The target is a nucleotidyltransferase domain protein from Eubacteriales, possibly one domain of a longer chain: MGEMLNTVDNKIAESVSSDKDIAIAQKVKQSIAGKIPLYEVRLYGSRARGDASTDSDLDLYLETGPISREQRRLISDLVWGIGFENDVVISPLVIPQSEARNGAFSVSMLCQTIKNEGISI

The starting design is a 92-residue minibinder: QESAEEIEKELKKVDFLLSQFMRSFSRFKDKFIQQLAVRSNGDERSIADIQFLISLFEQKNEDSAYKQSKYREMKKKAKDEIDFFEIYKNNQ

The two are predicted to dock like this:
């Protein structure tokens, strides 16, 4: 019973980011939700794979609807503040849903990596 | 004195995060140039695909400039606070 749980937890930990990284990503989502049209948030990159160092960026995919220049700046402000408070550089990738579903990004290797390795927040 | 120590600790945190960010941005720029070279090598690209890749680089570059500006503002504010404390202390 406990050995089976430990084995599953170890495999999850090897392929998944730390609880802190997920909590940081959730805070970004919560801070942005209701202020911009936000459809999906994924943690990706080395922190999602579980092979990050402490100096690694926290790579965050934000799939949005149409946003104004001021709303894009709001994302930058919130991401910077949350990153500073948590001693991490958060690197947002903001992709319009039209590009993620029907555009050049939708068939890119980066998009496939995010969908395959990313952690839905 | 505790206020001065807190400001110096904040300056060290700012310097650490700025250094981490500059390394991360340098690695991103190198990878982006490599991706453009691979996609341009003998293969036809639609103008829309190339413009989209350029827009991703512009997004990262603008984010970089924003973060650098924020760190510079924090360093300036901390320096002004230290200078203020030193002026006040010297006038006692």
């Amino acid at each position: 019973m406990g050995e089976m749980l430990n084995t599953v937890d170890n495999k999850i930990a090897e392929s998944v980011s730390s609880d802190k990284d997920i909590a940081i990503a959730q805070k970004v989502k919560q801070s942005i939700a209701g202020k911009i049209p936000l459809y999906e948030v994924r943690l990706y990159g080395s922190r999602a794979r579980g092979d990050a160092s402490t100096d690694s960026d926290l790579d965050l995919y934000l799939e949005t609807g149409p946003i104004s220049r001021e709303q894009r700046r709001l994302i930058s402000d919130l991401v910077w503040g949350i990153g500073f408070e948590n001693d991490v550089v958060i690197s947002p990738l903001v992709i319009p849903q039209s590009e993620a579903r029907n555009g050049a990004f939708s068939v890119s290797m980066l998009c496939q990596t995010i969908k395959n390795e990313g952690i839905s927040i | 004195q505790e206020s001065a120590e807190e400001i110096e600790k904040e300056l060290k945190k700012v310097d650490f995060l700025l250094s981490q960010f500059m390394r991360s941005f340098s690695r991103f720029k190198d990878k982006f140039i490599q991706q453009l070279a691979v996609r341009s090598n003998g293969d036809e690209r639609s103008i829309a695909d190339i413009q989209f890749l350029i827009s991703l680089f512009e997004q990262k570059n603008e984010d970089s400039a924003y973060k650098q500006s924020k760190y510079r503002e924090m360093k300036k504010k901390a320096k002004d606070e230290i200078d203020f404390f030193e002026i006040y202390k010297n006038n006692q």

The site on the target includes a helical face with the aromatic W80 and F84, neighboring strands carrying V89 to I95, and loops with the acidic D55, D57 and D87. The binder meets it with two helices. All structures and binding outcomes here come from computation, and none has been measured. Each step mutates the template, the most favorable design up to that point.

## Step 1: positions 52 and 70

On the binder's second helix, F52 rests against target E99, A104 and F105, and K70 against target W80. Would F52→H/K70→M strengthen the predicted grip?

Result: No, it weakens it. The variant cannot be placed reliably on the target. Histidine may be too polar for the patch around F105, and methionine removes a charge, but either mutation could be responsible.

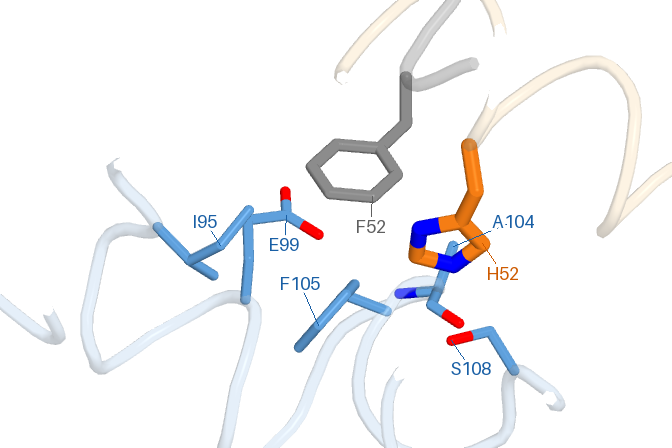
F52→H overlaid on the template's pose near target E99, A104 and F105, with the old side chain gray, the new one orange and target residues blue. Here and below, any dashes link polar atoms that lie close in one sampled model; the text goes by what most predictions agree on, which may be fewer bonds.

## Step 2: position 13

K13, on the binder's first helix, lies against target F84, hydrogen-bonds to its backbone and forms a salt bridge with target D87. What is the predicted effect of K13→I on binding?

Result: Negative. No dependable binding arrangement emerges. Isoleucine keeps the hydrocarbon character of lysine's stem but lacks its charged tip, so losing the polar contacts is the likely cost.

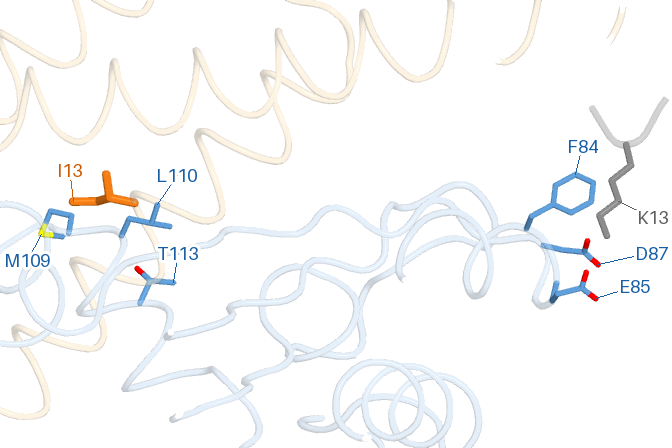
K13→I overlaid on the template's pose, with target F84, E85 and D87.

## Step 3: positions 13 and 56

Binder K13 engages target F84 and D87, while L56, on the second helix, only grazes target L93 and I95. Does K13→L/L56→I reduce the predicted affinity?

Result: Yes, affinity seems to decrease, and the placement is uncertain. Leucine, like isoleucine, cannot make lysine's polar contacts, though L56→I may also contribute.

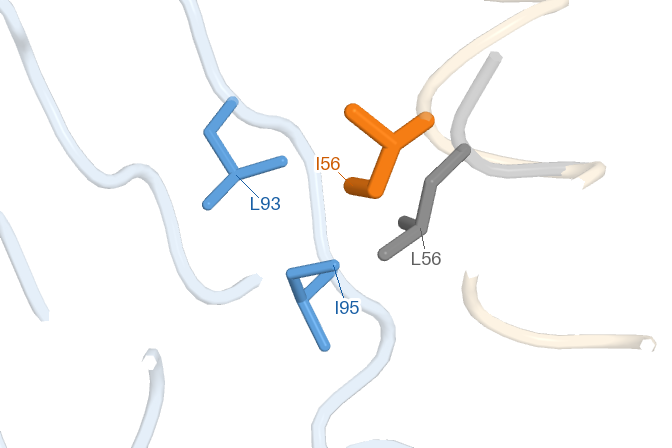
L56→I beside target L93 and I95.

## Step 4: positions 17 and 56

Binder L17, on the first helix, sits against target F84 and D87, and L56 is at the fringe of target L93 and I95. Does L17→W/L56→Y enhance modelled binding?

Result: No, it is about the same, so the template stays. W17 spreads over target W80, F84 and D87 through V89, Y56 meets L93, and new salt bridges form along the second helix. However, binder K13 loses its hydrogen bond and salt bridge, so gains and losses may cancel.

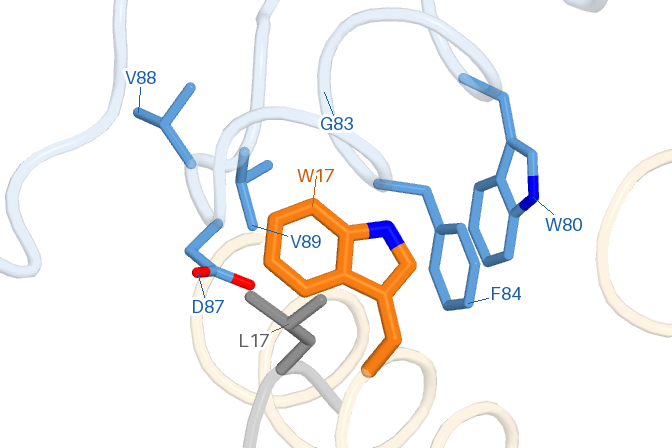
L17→W among target W80, F84, D87, V88 and V89.

## Step 5: positions 63 and 70

On the binder's second helix, D63 touches target P92 and K70 touches target W80. Does D63→F/K70→F reduce predicted binding?

Result: Yes, it reduces it, and where the variant sits is unclear. The rings may crowd the interface, or the charges they replace may be useful. Their separate effects are unknown.

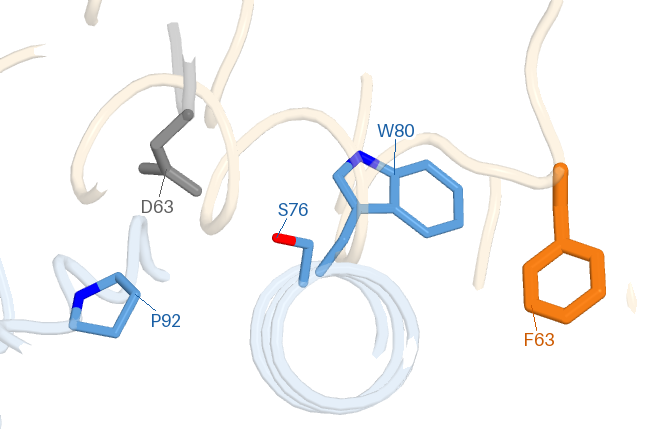
D63→F overlaid on the template's pose near target S76, W80 and P92.

## Step 6: position 74

Binder M74, on the second helix, lies across target W80 and F84. Would M74→V tighten the modelled grip?

Result: Yes, greatly, and this variant becomes the template. V74 itself makes no consistent contact. Elsewhere, binder L17 reaches target W80, K67 hydrogen-bonds to target S76 and K70 pairs with target D77, while some contacts with the target's strands fade. The shorter side chain perhaps lets the helices settle better around W80.

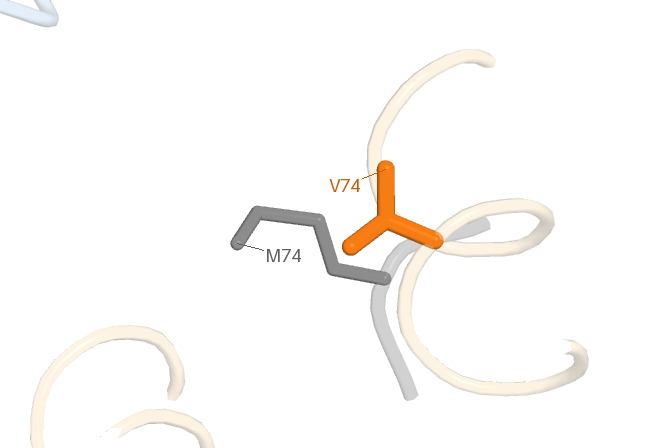
M74→V, with the old binder overlaid on the new pose and no target residue near enough to draw.

## Step 7: positions 10 and 24

On the binder's first helix, E10 brushes target F84 and S24 hydrogen-bonds to target D57. What is the predicted effect of E10→Y/S24→E?

Result: Negative. Y10 gains contact with F84, but E24 puts a negative charge against D57, and the binder shifts. Repulsion is a plausible cause, although neither mutation is tried alone.

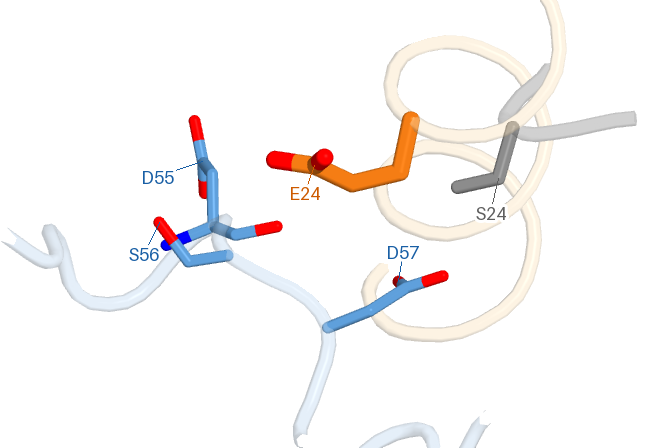
S24→E facing target D55, S56 and D57.

## Step 8: position 60

In this template, binder K60 on the second helix only skims target S91 and P92. Does K60→R lower the computed affinity?

Result: Yes, it seems to fall sharply, with no trustworthy placement. The charge is unchanged, so arginine's broader tip may fit poorly beside the strand. Such light contacts do not explain so large a loss.

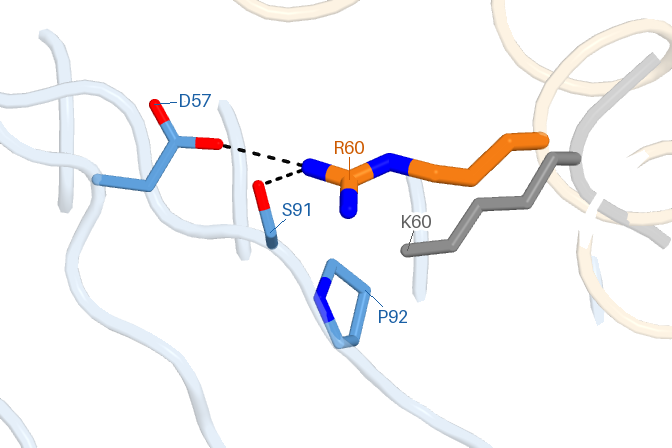
K60→R near target D57, S91 and P92.

## Step 9: position 20

Binder Q20, on the first helix, hydrogen-bonds to the backbone of target D55 and touches target V89. Does Q20→R enhance predicted binding?

Result: No, it reduces it. R20 forms a salt bridge with D55 and a hydrogen bond to the backbone of target T54. Meanwhile, binder L17, D63 and Y66 lose contacts with target W80, S76 and R73, respectively. In this template, the new charge pair may not repay those losses.

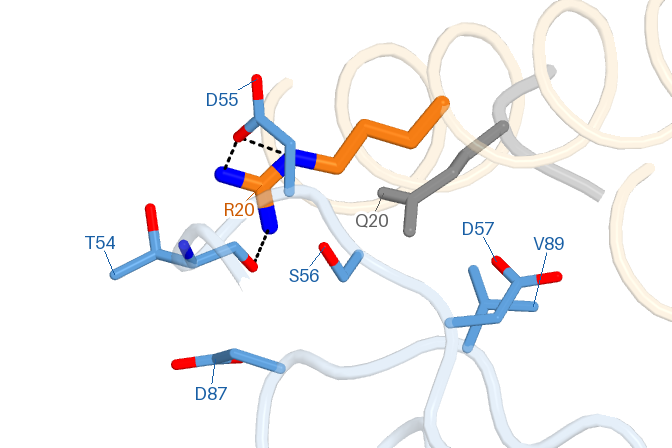
Q20→R beside target T54, D55, D87 and V89.

## Step 10: position 14

Binder V14, on the first helix, nestles against target F84. Does V14→R reduce modelled binding?

Result: Yes, by a large margin, and the binder's position becomes uncertain. A long, charged side chain probably suits this close hydrophobic contact poorly.

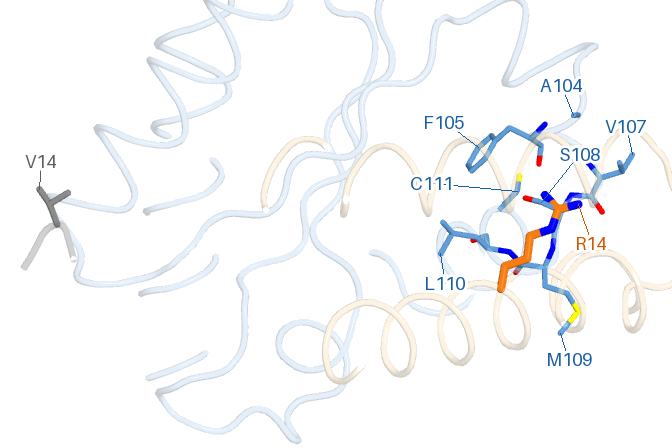
V14→R overlaid on the template's pose, with target A104, F105, S108, M109 and L110.

## Step 11: position 17

Binder L17 now contacts target W80, F84, D87 and V88. Would L17→A strengthen the predicted hold on the target?

Result: No, it weakens it greatly, leaving no reliable arrangement. Alanine likely leaves a gap in the hydrophobic center of the interface. Tryptophan's tolerance in step 4 also fits a need for bulk here.

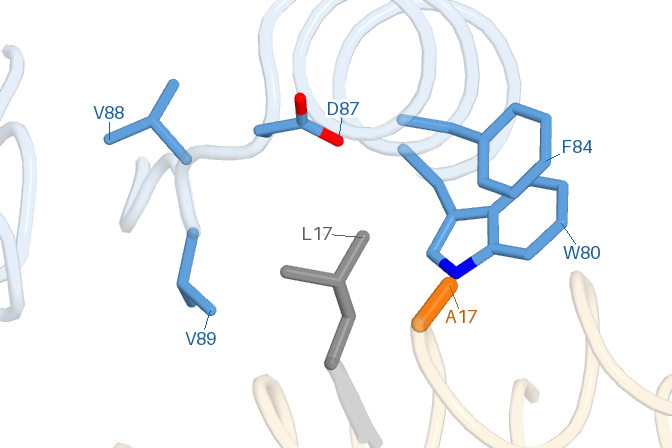
L17→A facing target W80, F84, D87, V88 and V89.

## Step 12: positions 20 and 63

Binder Q20 meets target D55 and V89, and binder D63 hydrogen-bonds to target S76. How does Q20→R/D63→E affect predicted binding?

Result: Negatively. E63 keeps the bond to S76 and adds a salt bridge with target R72. R20 bonds to the target's loop backbone but approaches the like-charged R47. The binder shifts, and its L17 and K67 leave W80. Since Q20→R is unfavorable alone in this template, E63 need not be the cause.

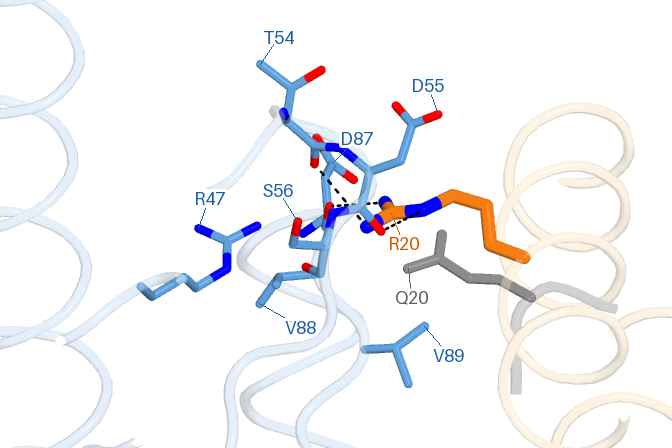
Q20→R among target R47, T54, D55, S56 and D87.

## Step 13: positions 16 and 71

Binder F16, on the first helix, has no lasting target contact. Y71, on the second, lies against target W80 and hydrogen-bonds to it. Does F16→R/Y71→F reduce the predicted affinity?

Result: No, affinity seems to increase, and both mutations join the template. The binder shifts, and R16 forms a salt bridge with target D87 as K13 loses its own. F71 touches both W80 and F84. Charge pairing and wider aromatic contact could each help, and the credit cannot be divided.

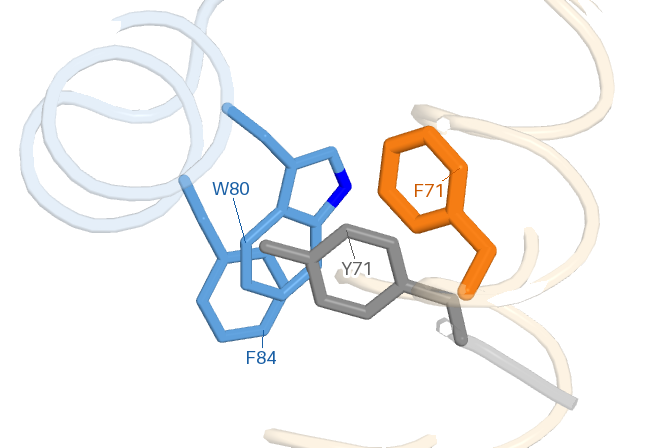
Y71→F beside target W80 and F84, with the old binder overlaid on the new pose.

## Step 14: positions 16 and 66

Binder R16 pairs with target D87. Y66, on the second helix, covers target S76 and D77 and hydrogen-bonds to the latter. Does R16→Y/Y66→N enhance computed binding?

Result: No, it reduces it severely, and the placement is unreliable. Tyrosine cannot keep the salt bridge, and asparagine lacks a ring's reach and surface. Either loss, or both, could account for the drop.

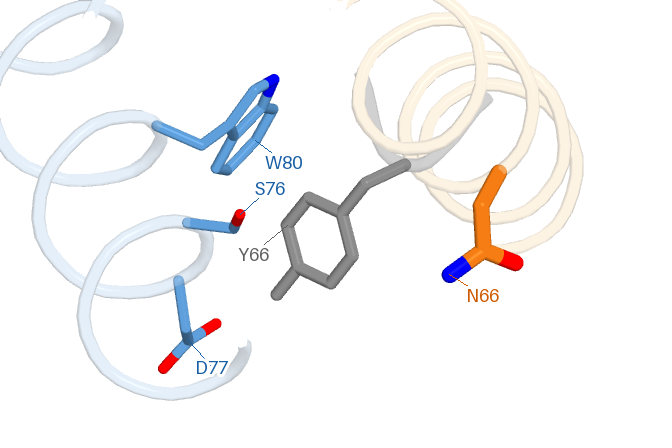
Y66→N overlaid on the template's pose near target S76, D77 and W80.

## Step 15: positions 58 and 67

On the binder's second helix, E58 makes no regular target contact. K67 touches target W80 and V89 and hydrogen-bonds to the backbone of I90. Does E58→A/K67→F reduce predicted binding?

Result: No, it increases it, and the template takes both mutations. F67 sits against target S76 and W80, while A58 stays out of contact. Binder Q59 gains a hydrogen bond, and D63 a salt bridge, with target R72. A ring beside W80 plausibly helps, but helix-favoring alanine may contribute too.

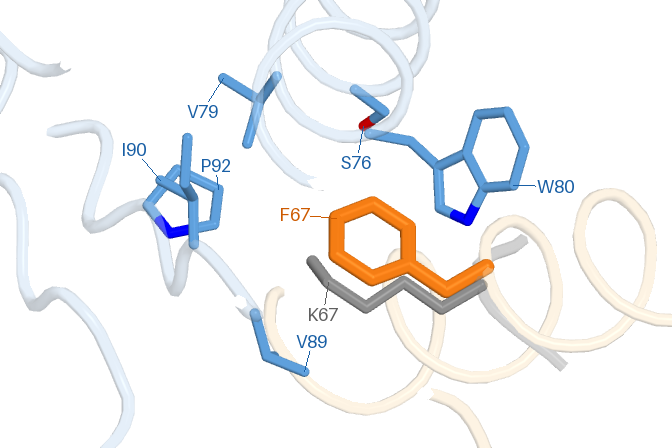
K67→F among target S76, V79, W80, V89 and I90.

## Step 16: position 20

In the current template, binder Q20 simply rests against target D55. Would Q20→R strengthen the modelled grip here?

Result: No, binding stays roughly where it was, and the template keeps Q20. R20 again forms a salt bridge with D55, and also bonds to the backbone of target D87. The same mutation is unfavorable in step 9, so its effect seems to depend on the surrounding interface.

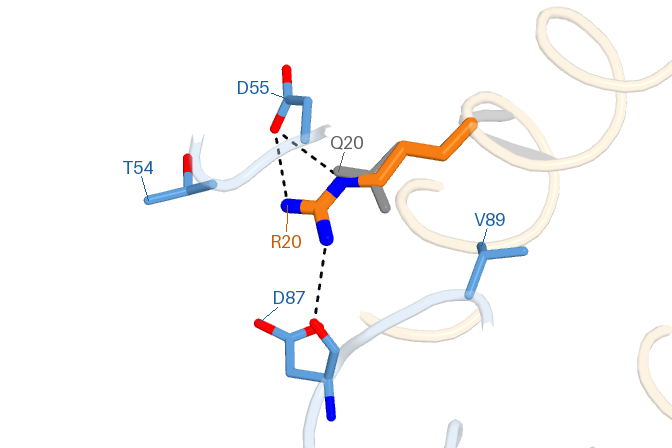
Q20→R near target T54, D55, D87 and V89.

## The final design

The best design overall is that of step 15, carrying F16→R/E58→A/K67→F/Y71→F/M74→V: QESAEEIEKELKKVDRLLSQFMRSFSRFKDKFIQQLAVRSNGDERSIADIQFLISLFAQKNEDSAYFQSKFREVKKKAKDEIDFFEIYKNNQ

It is predicted to bind far better than the starting design, and its interface is modelled with confidence.

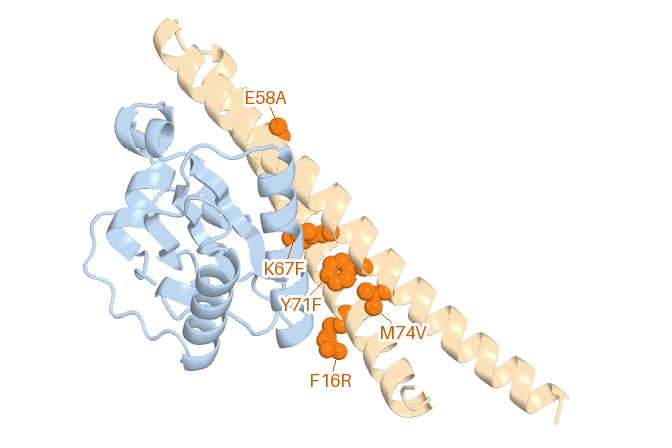
The final complex, with the target pale blue, the binder pale orange and the side chains that differ from the start as orange spheres.

## What the target wants

The predictions favor a hydrophobic cluster around target W80 and F84. The binder supplies it with a compact V14, a substantial side chain at 17, and phenylalanines at 67 and 71, each introduced alongside another mutation. Position 74 does much better with valine than methionine, and in the final design V74 touches both target rings.

Around that cluster, the favored design matches the target's polar groups. Binder K13 bonds to the backbone of F84, R16 pairs with D87, and S24 bonds to D57. On the second helix, K60 bonds to S91, E62 pairs with R69, D63 pairs with R72, and Y66 and K70 engage D77. F52 covers target A104 and F105.

The predictions argue against isoleucine at binder position 13, arginine at 14 or 60, and alanine at 17. Less certainly, since the mutations come in pairs, they disfavor an acid at 24, a small side chain at 66 and removing the charge at 70. They also give no reason to add arginine at 20, where even a new salt bridge brings no predicted gain.